# Designing a minibinder against guanyl-specific ribonuclease Sa3

The target was guanyl-specific ribonuclease Sa3: MSSTPISSRATISATARSSDGLPTIREDQLPSEAQHTLNLIDAGGPFPFRRDGIVYHNNSGALPHHEDGWYHEYTVVTPGVSGRGPRRVVCGSDAACFWTADHYSTFRRIVR

The starting binder was: MREIVKRELREIKRVAREVVERLPEHRELFERMDRALEGMLEAWDRGDLGRFFWLLDEVDNAIERMGPNEDLRRLRRLVDRFAERVGPLR

Predicted structure:
Amino acid sequence: MSSTPISSRATISATARSSDGLPTIREDQLPSEAQHTLNLIDAGGPFPFRRDGIVYHNNSGALPHHEDGWYHEYTVVTPGVSGRGPRRVVCGSDAACFWTADHYSTFRRIVR
Amino acid sequence: MREIVKRELREIKRVAREVVERLPEHRELFERMDRALEGMLEAWDRGDLGRFFWLLDEVDNAIERMGPNEDLRRLRRLVDRFAERVGPLR
């Protein structure tokens, strides 16, 4: 995967990709709410939503293939929305985590 | 799986309609939940799983906004079991 910080020079915008073919996003480029969720995951909770920590089955195949039960999903609060909203972090048993802002339609691998 | 999902959605709708009679202060939330459940039946028939799961979140949100209440216990349990059953489709 070839990725450069050339985007900091404002002339080239390229999505960096991990070896699994997914686009990436640096942890410090996530919304602060997503960074907060990652901190809760690292601490083992507690989580604000009853469905935080449940299995994400990856039936669409959008994430790297692993055995069922490998991925768990967590809500990322969307400011001004009274519910779970569309934002999630999904983490695998290998501690790789993925970001979606569009309710599981697209993901980026989080680079920590 | 097709008929089981629809049967369970209809059961959730039936239980919700029984419960609202005991919790009339939450009628608006129950009406939104009923529309979401009906939309889930429609999305299911179209194979629109994105819409289906978005609406399932709305059902869950509606129950959560009603707050803790013993009259909601059965409804909460039915929705939780349903969510577990359909989770593998996502």
């Amino acid at each position: 995967m070839s990725s450069t910080p050339i985007s900091s020079r404002a002339t080239i915008s390229a999505t960096a990709r991990s070896s699994d073919g997914l686009p990436t996003i640096r942890e410090d480029q996530l919304p602060s709410e997503a960074q907060h969720t990652l901190n809760l995951i690292d601490a083992g909770g507690p989580f604000p939503f009853r469905r935080d920590g449940i299995v994400y089955h990856n039936n669409s195949g959008a994430l790297p293939h692993h055995e069922d039960g490998w991925y768990h999903e967590y809500t990322v609060v969307t400011p001004g929305v009274s519910g779970r909203g569309p934002r999630r972090v999904v983490c695998g048993s290998d501690a790789a985590c993925f970001w979606t802002a569009d309710h599981y339609s697209t993901f980026r691998r989080i680079v920590r | 799986m097709r008929e089981i999902v629809k049967r369970e959605l209809r059961e959730i709708k039936r239980v919700a309609r029984e419960v609202v009679e005991r919790l009339p202060e939450h009628r608006e939330l129950f009406e939104r939940m009923d529309r979401a459940l009906e939309g889930m039946l429609e999305a299911w028939d179209r194979g629109d799983l994105g819409r289906f799961f978005w609406l399932l979140d709305e059902v869950d949100n509606a129950i959560e906004r009603m707050g803790p209440n013993e009259d909601l216990r059965r409804l909460r349990r039915l929705v939780d079991r349903f969510a577990e059953r359909v989770g593998p489709l996502r």

All structures and effects described here came from computation, and none was measured in an experiment.

## 1. Positions 73, 83 and 90

The first design made three swaps in the binder: arginine 73 to glutamate, alanine 83 to isoleucine and arginine 90 to glutamine. Predicted binding improved greatly, and this became the parent, the design on which further swaps were made.

On binder helix 4, position 73 had no lasting target contact and position 83 only grazed target Arg51, before and after. At the binder's tip, Gln90 still rested against target Tyr56 and Tyr104 and kept a backbone hydrogen bond to Asn59, but lost arginine's links to target Asn58 and Glu73. Binder Arg76 also ceased to crowd the like-charged target Arg51. Shedding positive charge may have suited this arginine-rich site, though no single swap can take the credit.

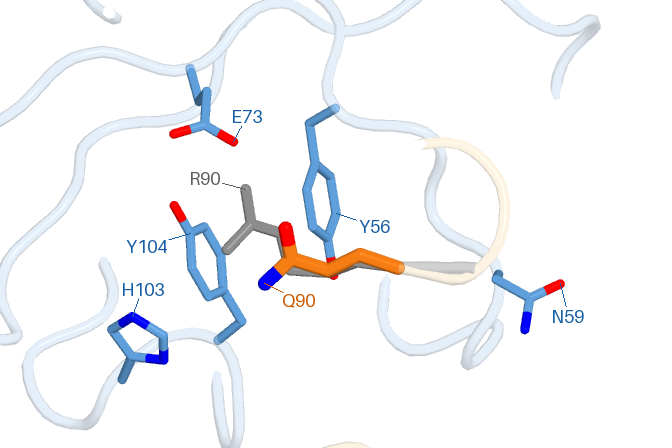
Arginine 90 (gray) to glutamine (orange), with target Tyr56, Asn59, Glu73, His103 and Tyr104 in blue. These views use one predicted model apiece and draw its polar contacts as dashes; the description keeps to bonds found in a majority of the models.

## 2. Position 57

Swapping aspartate 57 to glycine sharply reduced predicted binding, and the parent was kept. From binder helix 3, Asp57 had formed a salt bridge with target Arg88 and a hydrogen bond with target His103. The variant could not be placed reliably on the target. Glycine removes the carboxylate and tends to loosen helices, and either effect could have contributed.

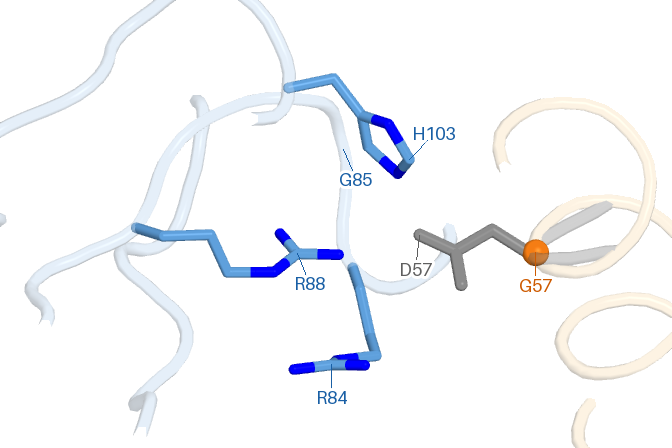
Aspartate 57 to glycine, overlaid on the parent's pose, with target Arg84, Gly85, Arg88 and His103.

## 3. Position 87

This design changed glycine 87 to proline. Predicted binding was greatly reduced. Gly87, late in binder helix 4, had only brushed target His57, yet the variant had no dependable binding orientation. Proline restricts the backbone, so it may have distorted the neighboring binder residues 88 to 90, which met the target.

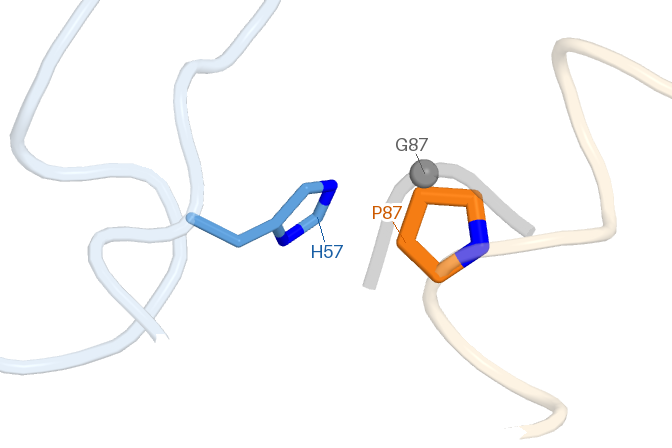
Glycine 87 to proline, overlaid on the parent's pose, beside target His57.

## 4. Positions 60, 61 and 80

Three swaps came together: aspartate 60 to glutamate, asparagine 61 to tyrosine and aspartate 80 to glutamine. They reduced predicted binding by a wide margin.

In the parent, binder Asp60 had paired with target Arg51, binder Asp80 with target Arg50 and Arg51, and binder Asn61 had met target Gly83 and Arg84. Losing the charge at position 80 was a plausible cause, but the swaps were not separated here, and the modelled complex was too uncertain to interpret.

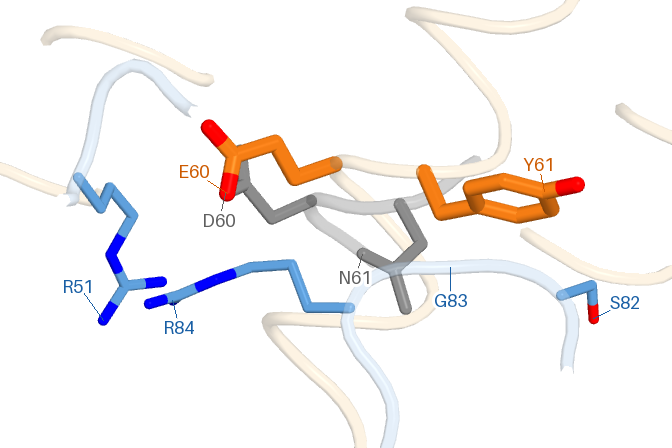
Asparagine 61 to tyrosine and aspartate 60 to glutamate, with target Arg51, Ser82, Gly83 and Arg84.

## 5. Position 90

With glutamine 90 changed to methionine, predicted binding was reduced. Methionine lay against target Tyr56 and Tyr104 and bonded to the Asn59 backbone just as glutamine had, while binder Asp57 lost its close fit against target His103. The contacts at the tip did not explain the loss, although a polar amide may suit that spot better than a greasy side chain.

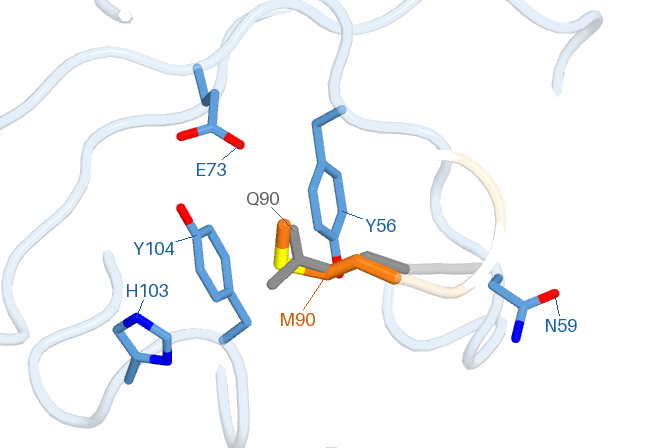
Glutamine 90 to methionine, with target Tyr56, Asn59, Glu73, His103 and Tyr104.

## 6. Positions 57, 65 and 80

This design combined aspartate 57 to leucine, arginine 65 to leucine and aspartate 80 to threonine. Predicted binding was heavily reduced, and no trustworthy placement emerged.

Binder Arg65 had only skimmed target Ser82, whereas the aspartates had engaged target Arg88, Arg50 and Arg51. Neither leucine nor threonine can form a salt bridge, which made the lost acids the likelier cause.

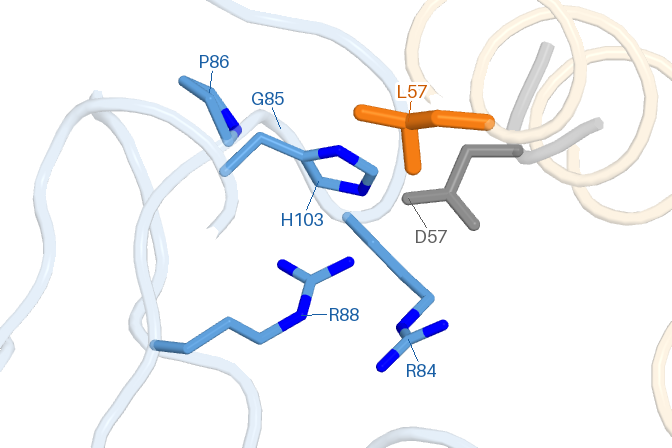
Aspartate 57 to leucine, with target Arg84, Gly85, Pro86, Arg88 and His103.

## 7. Position 88

The swap of proline 88 to lysine left predicted binding much reduced. Near the end of binder helix 4, Pro88 had leaned on target His57. Lys88 instead made a backbone hydrogen bond to target Asn59. Binder Ile83 gained contact with target Arg51, but binder Gln90 came away from target Tyr104, and binder Asp57 fitted less closely against target His103. The rigid proline ring may have both supplied a contact surface and positioned the tip.

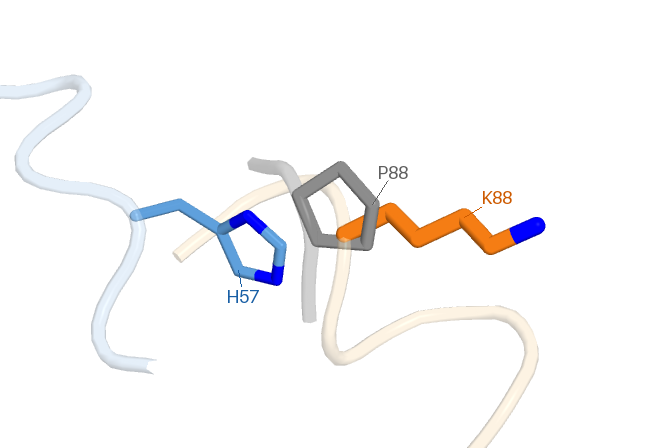
Proline 88 to lysine, beside target His57.

## 8. Positions 54, 76 and 80

Here the swaps were tryptophan 54 to phenylalanine, arginine 76 to aspartate and aspartate 80 to glutamine. The result was a large reduction in predicted binding.

Binder Asp76 turned a like-charge encounter with target Arg50 into a salt bridge, and binder Asp57 gained one with target Arg51. However, binder Gln80 lost aspartate's pairing with those arginines, and binder Glu64 parted from target Arg50. The smaller ring of binder Phe54 reached target His103 but no longer Pro86. The new charge pairs apparently could not offset these losses.

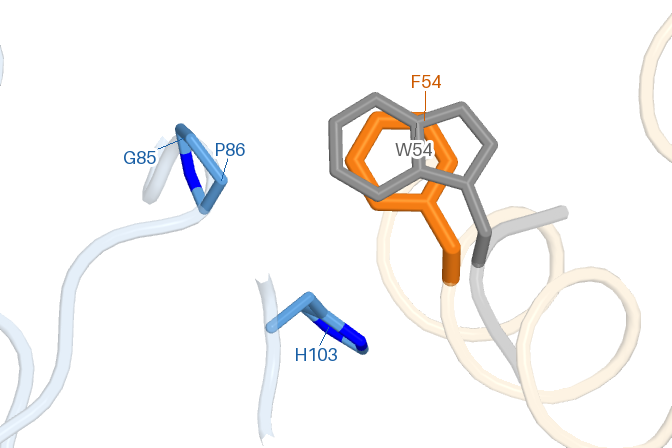
Tryptophan 54 to phenylalanine, with target Gly85, Pro86 and His103.

## 9. Position 65

Changing arginine 65 to leucine alone left predicted binding essentially unchanged, so the parent stayed. On binder helix 3, a glancing contact with target Ser82 gave way to no persistent contact. This supported the inference that the aspartate swaps had done the damage in design 6.

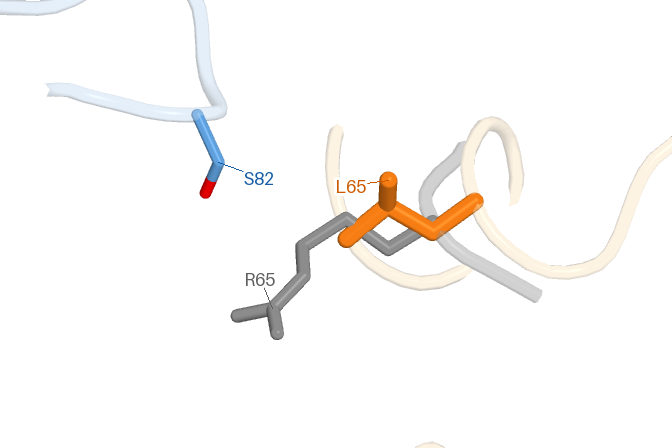
Arginine 65 to leucine, beside target Ser82.

## 10. Position 61

Asparagine 61 to tyrosine was next tried by itself, and predicted binding was about unchanged. On binder helix 3, Asn61 had touched target Gly83 and hydrogen-bonded to the Arg84 backbone. Tyrosine covered target Ser82 and Gly83 and bonded to the Gly83 backbone, while binder Glu64 lost its salt bridge to target Arg50. Gains and losses seemed to cancel, suggesting that tyrosine alone did not account for design 4.

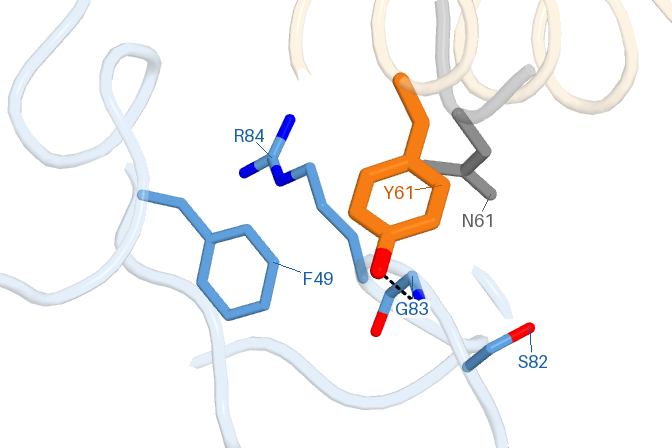
Asparagine 61 to tyrosine, with target Phe49, Ser82, Gly83 and Arg84.

## 11. Position 61

After the swap of asparagine 61 to glutamine, predicted binding stayed roughly level with the parent's. The longer amide lay against target Phe49 and Arg84 but gave up the backbone hydrogen bond. The position seemed to tolerate neutral side chains of quite different sizes, and neither replacement was carried forward.

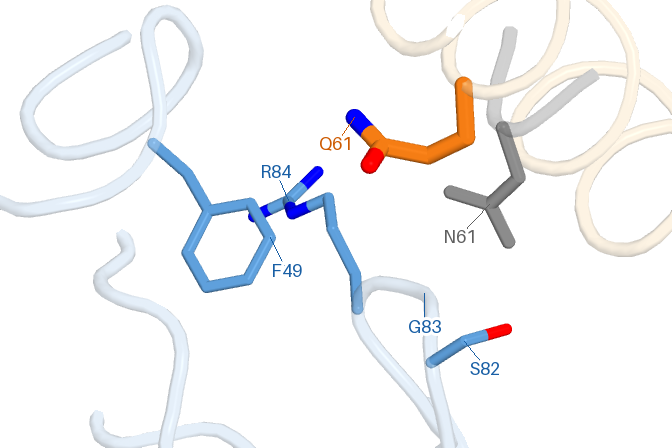
Asparagine 61 to glutamine, with target Phe49, Ser82, Gly83 and Arg84.

## 12. Position 61

This design changed asparagine 61 to aspartate. Predicted binding improved, making it the new parent.

Binder Asp61 kept the contact with target Gly83 and the hydrogen bond to the Arg84 backbone, so its immediate contacts did not explain the gain. Aspartate has nearly the shape of asparagine but carries a negative charge. Attraction to the nearby target Arg84 was therefore a reasonable explanation, and one consistent with the neutral replacements making little difference.

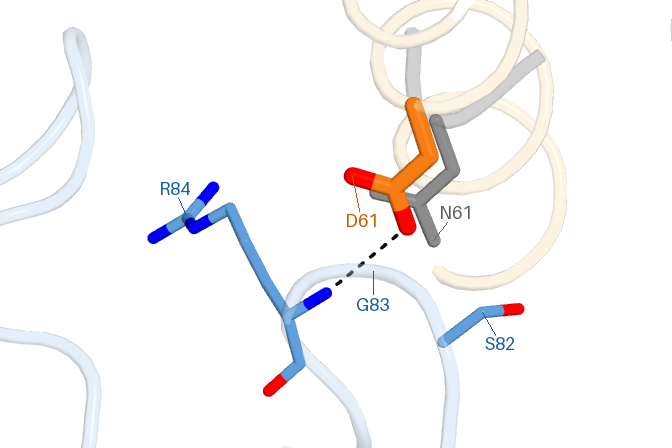
Asparagine 61 to aspartate, with target Ser82, Gly83 and Arg84.

## 13. Position 80

Swapping aspartate 80 to tryptophan reduced predicted binding. From binder helix 4, the large ring lay against target Arg50 and Arg51, where aspartate had formed salt bridges. Binder Asp57 and Ile83 also picked up contacts with target Arg51. Aromatic rings can sit favorably against arginine, but here that seemed a poor substitute for an opposite charge.

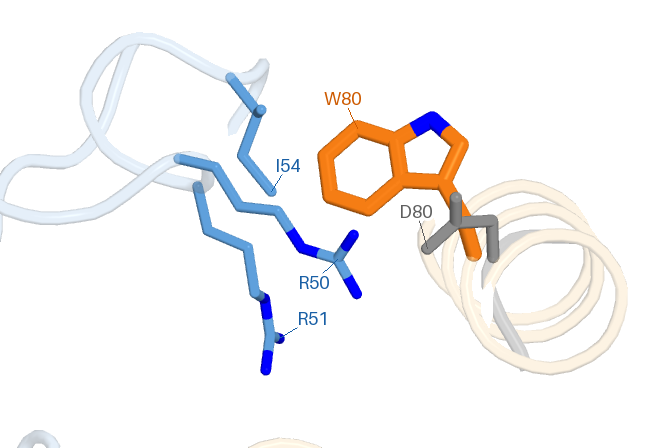
Aspartate 80 to tryptophan, with target Arg50, Arg51 and Ile54.

## 14. Position 65

With arginine 65 changed to alanine, predicted binding improved, and this design became the parent.

In the Asp61 parent, binder Arg65 had touched and hydrogen-bonded to target Ser82. Alanine made no lasting contact, but binder Asp57 and Asp61 now nestled against target Arg84. Removing a long, positive side chain may have let that arginine settle among the acids. Leucine had removed the same charge without benefit, so alanine's small size, its preference for helices or the newly present Asp61 may also have mattered.

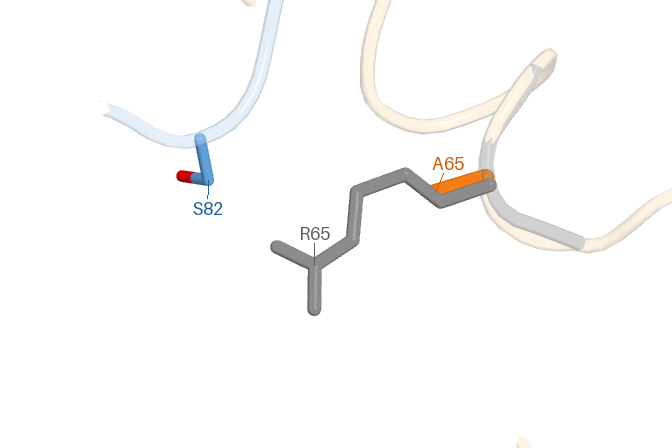
Arginine 65 to alanine, beside target Ser82.

## 15. Position 90

The next swap, glutamine 90 to tyrosine, reduced predicted binding. Binder Tyr90 kept the backbone bond to target Asn59 and the contact with Tyr104, and it added a hydrogen bond to the target His103 backbone. It no longer rested against target Tyr56, however. The bulky ring probably fitted this site less well than the slimmer glutamine.

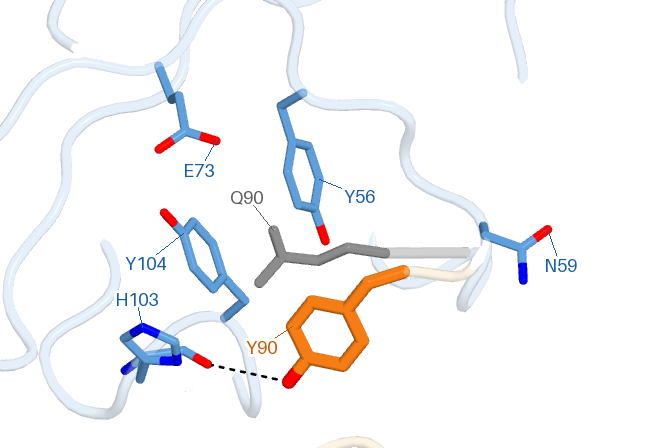
Glutamine 90 to tyrosine, with target Tyr56, Asn59, Glu73, His103 and Tyr104.

## 16. Position 54

When tryptophan 54 was changed to aspartate, predicted binding was reduced. On binder helix 3, Trp54 had spread across target Gly85, Pro86 and His103, whereas aspartate offered only a hydrogen bond to His103. Binder Asp57 and Glu64 also sat less snugly against target Arg84 and Arg50, respectively. This patch appeared to reward a broad ring more than added negative charge.

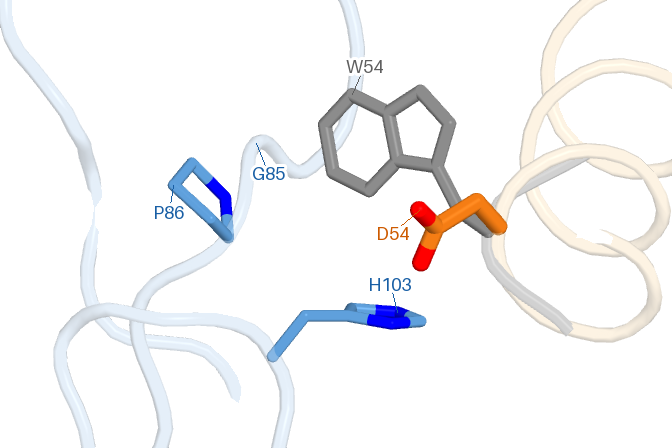
Tryptophan 54 to aspartate, with target Gly85, Pro86 and His103.

## 17. Position 80

This design swapped aspartate 80 to lysine, and predicted binding was sharply reduced. The salt bridges from this position to target Arg50 and Arg51 vanished, and lysine found no stable partner. Binder Asp57 and Asp60 took up those arginines, while the helix 3 acids lost contacts with target Arg84. Charge repulsion could explain why lysine cost more than neutral tryptophan had.

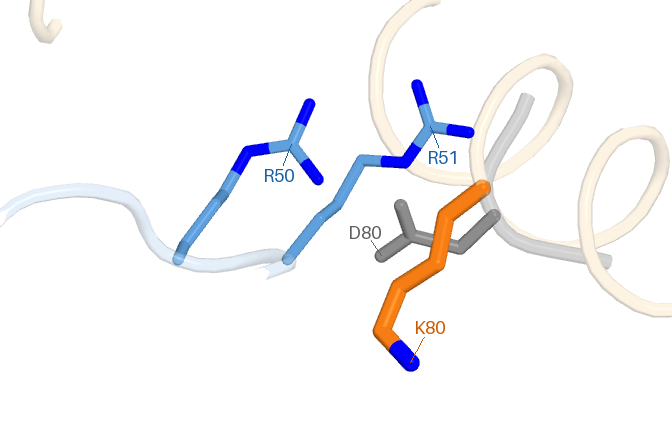
Aspartate 80 to lysine, with target Arg50 and Arg51.

## The final design and what the target favors

Design 14 was the best overall, with predicted binding greatly improved over the start. It carried asparagine 61 to aspartate, arginine 65 to alanine, arginine 73 to glutamate, alanine 83 to isoleucine and arginine 90 to glutamine, and its interface was modelled with confidence.

Its sequence was: MREIVKRELREIKRVAREVVERLPEHRELFERMDRALEGMLEAWDRGDLGRFFWLLDEVDDAIEAMGPNEDLERLRRLVDRFIERVGPLQ

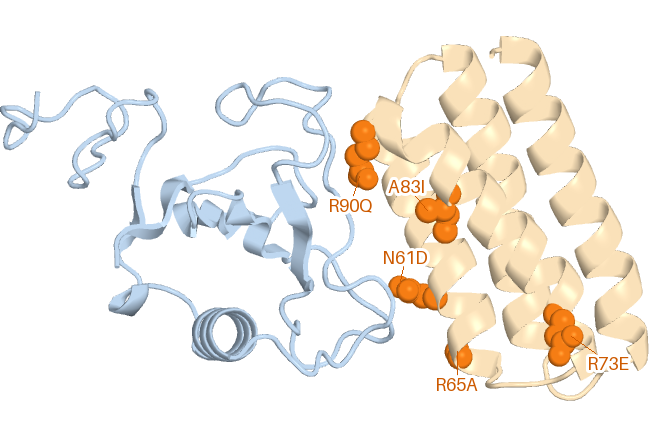
The final complex, with the target in pale blue, the binder in pale orange and the side chains changed from the start as orange spheres.

Above all, the predictions favored an acidic binder face opposite the target's arginines. In the final model, binder Asp57 paired with target Arg84 and Arg88, binder Asp60 with target Arg51 and Arg84, binder Asp61 with target Arg84, binder Glu64 with target Arg50, and binder Asp80 with target Arg50 and Arg51. Single swaps supported aspartate at positions 57, 61 and 80, while the case for 60 and 64 rested mainly on their contacts.

Elsewhere, the predictions favored particular shapes: a broad tryptophan at binder position 54 over target Gly85, Pro86 and His103, and a small alanine at binder position 65. At the binder's end they preferred Gly87, Pro88 against target His57, and Gln90 against target Tyr56 and Tyr104, with the backbone of binder residues 89 and 90 bonded to target Asn59.

The changes to avoid, by these predictions, were removing the acid at binder position 57, neutralizing or reversing it at 80, trading the ring at 54 for a small acid, putting proline at 87 or lysine at 88, and replacing Gln90 with methionine or tyrosine.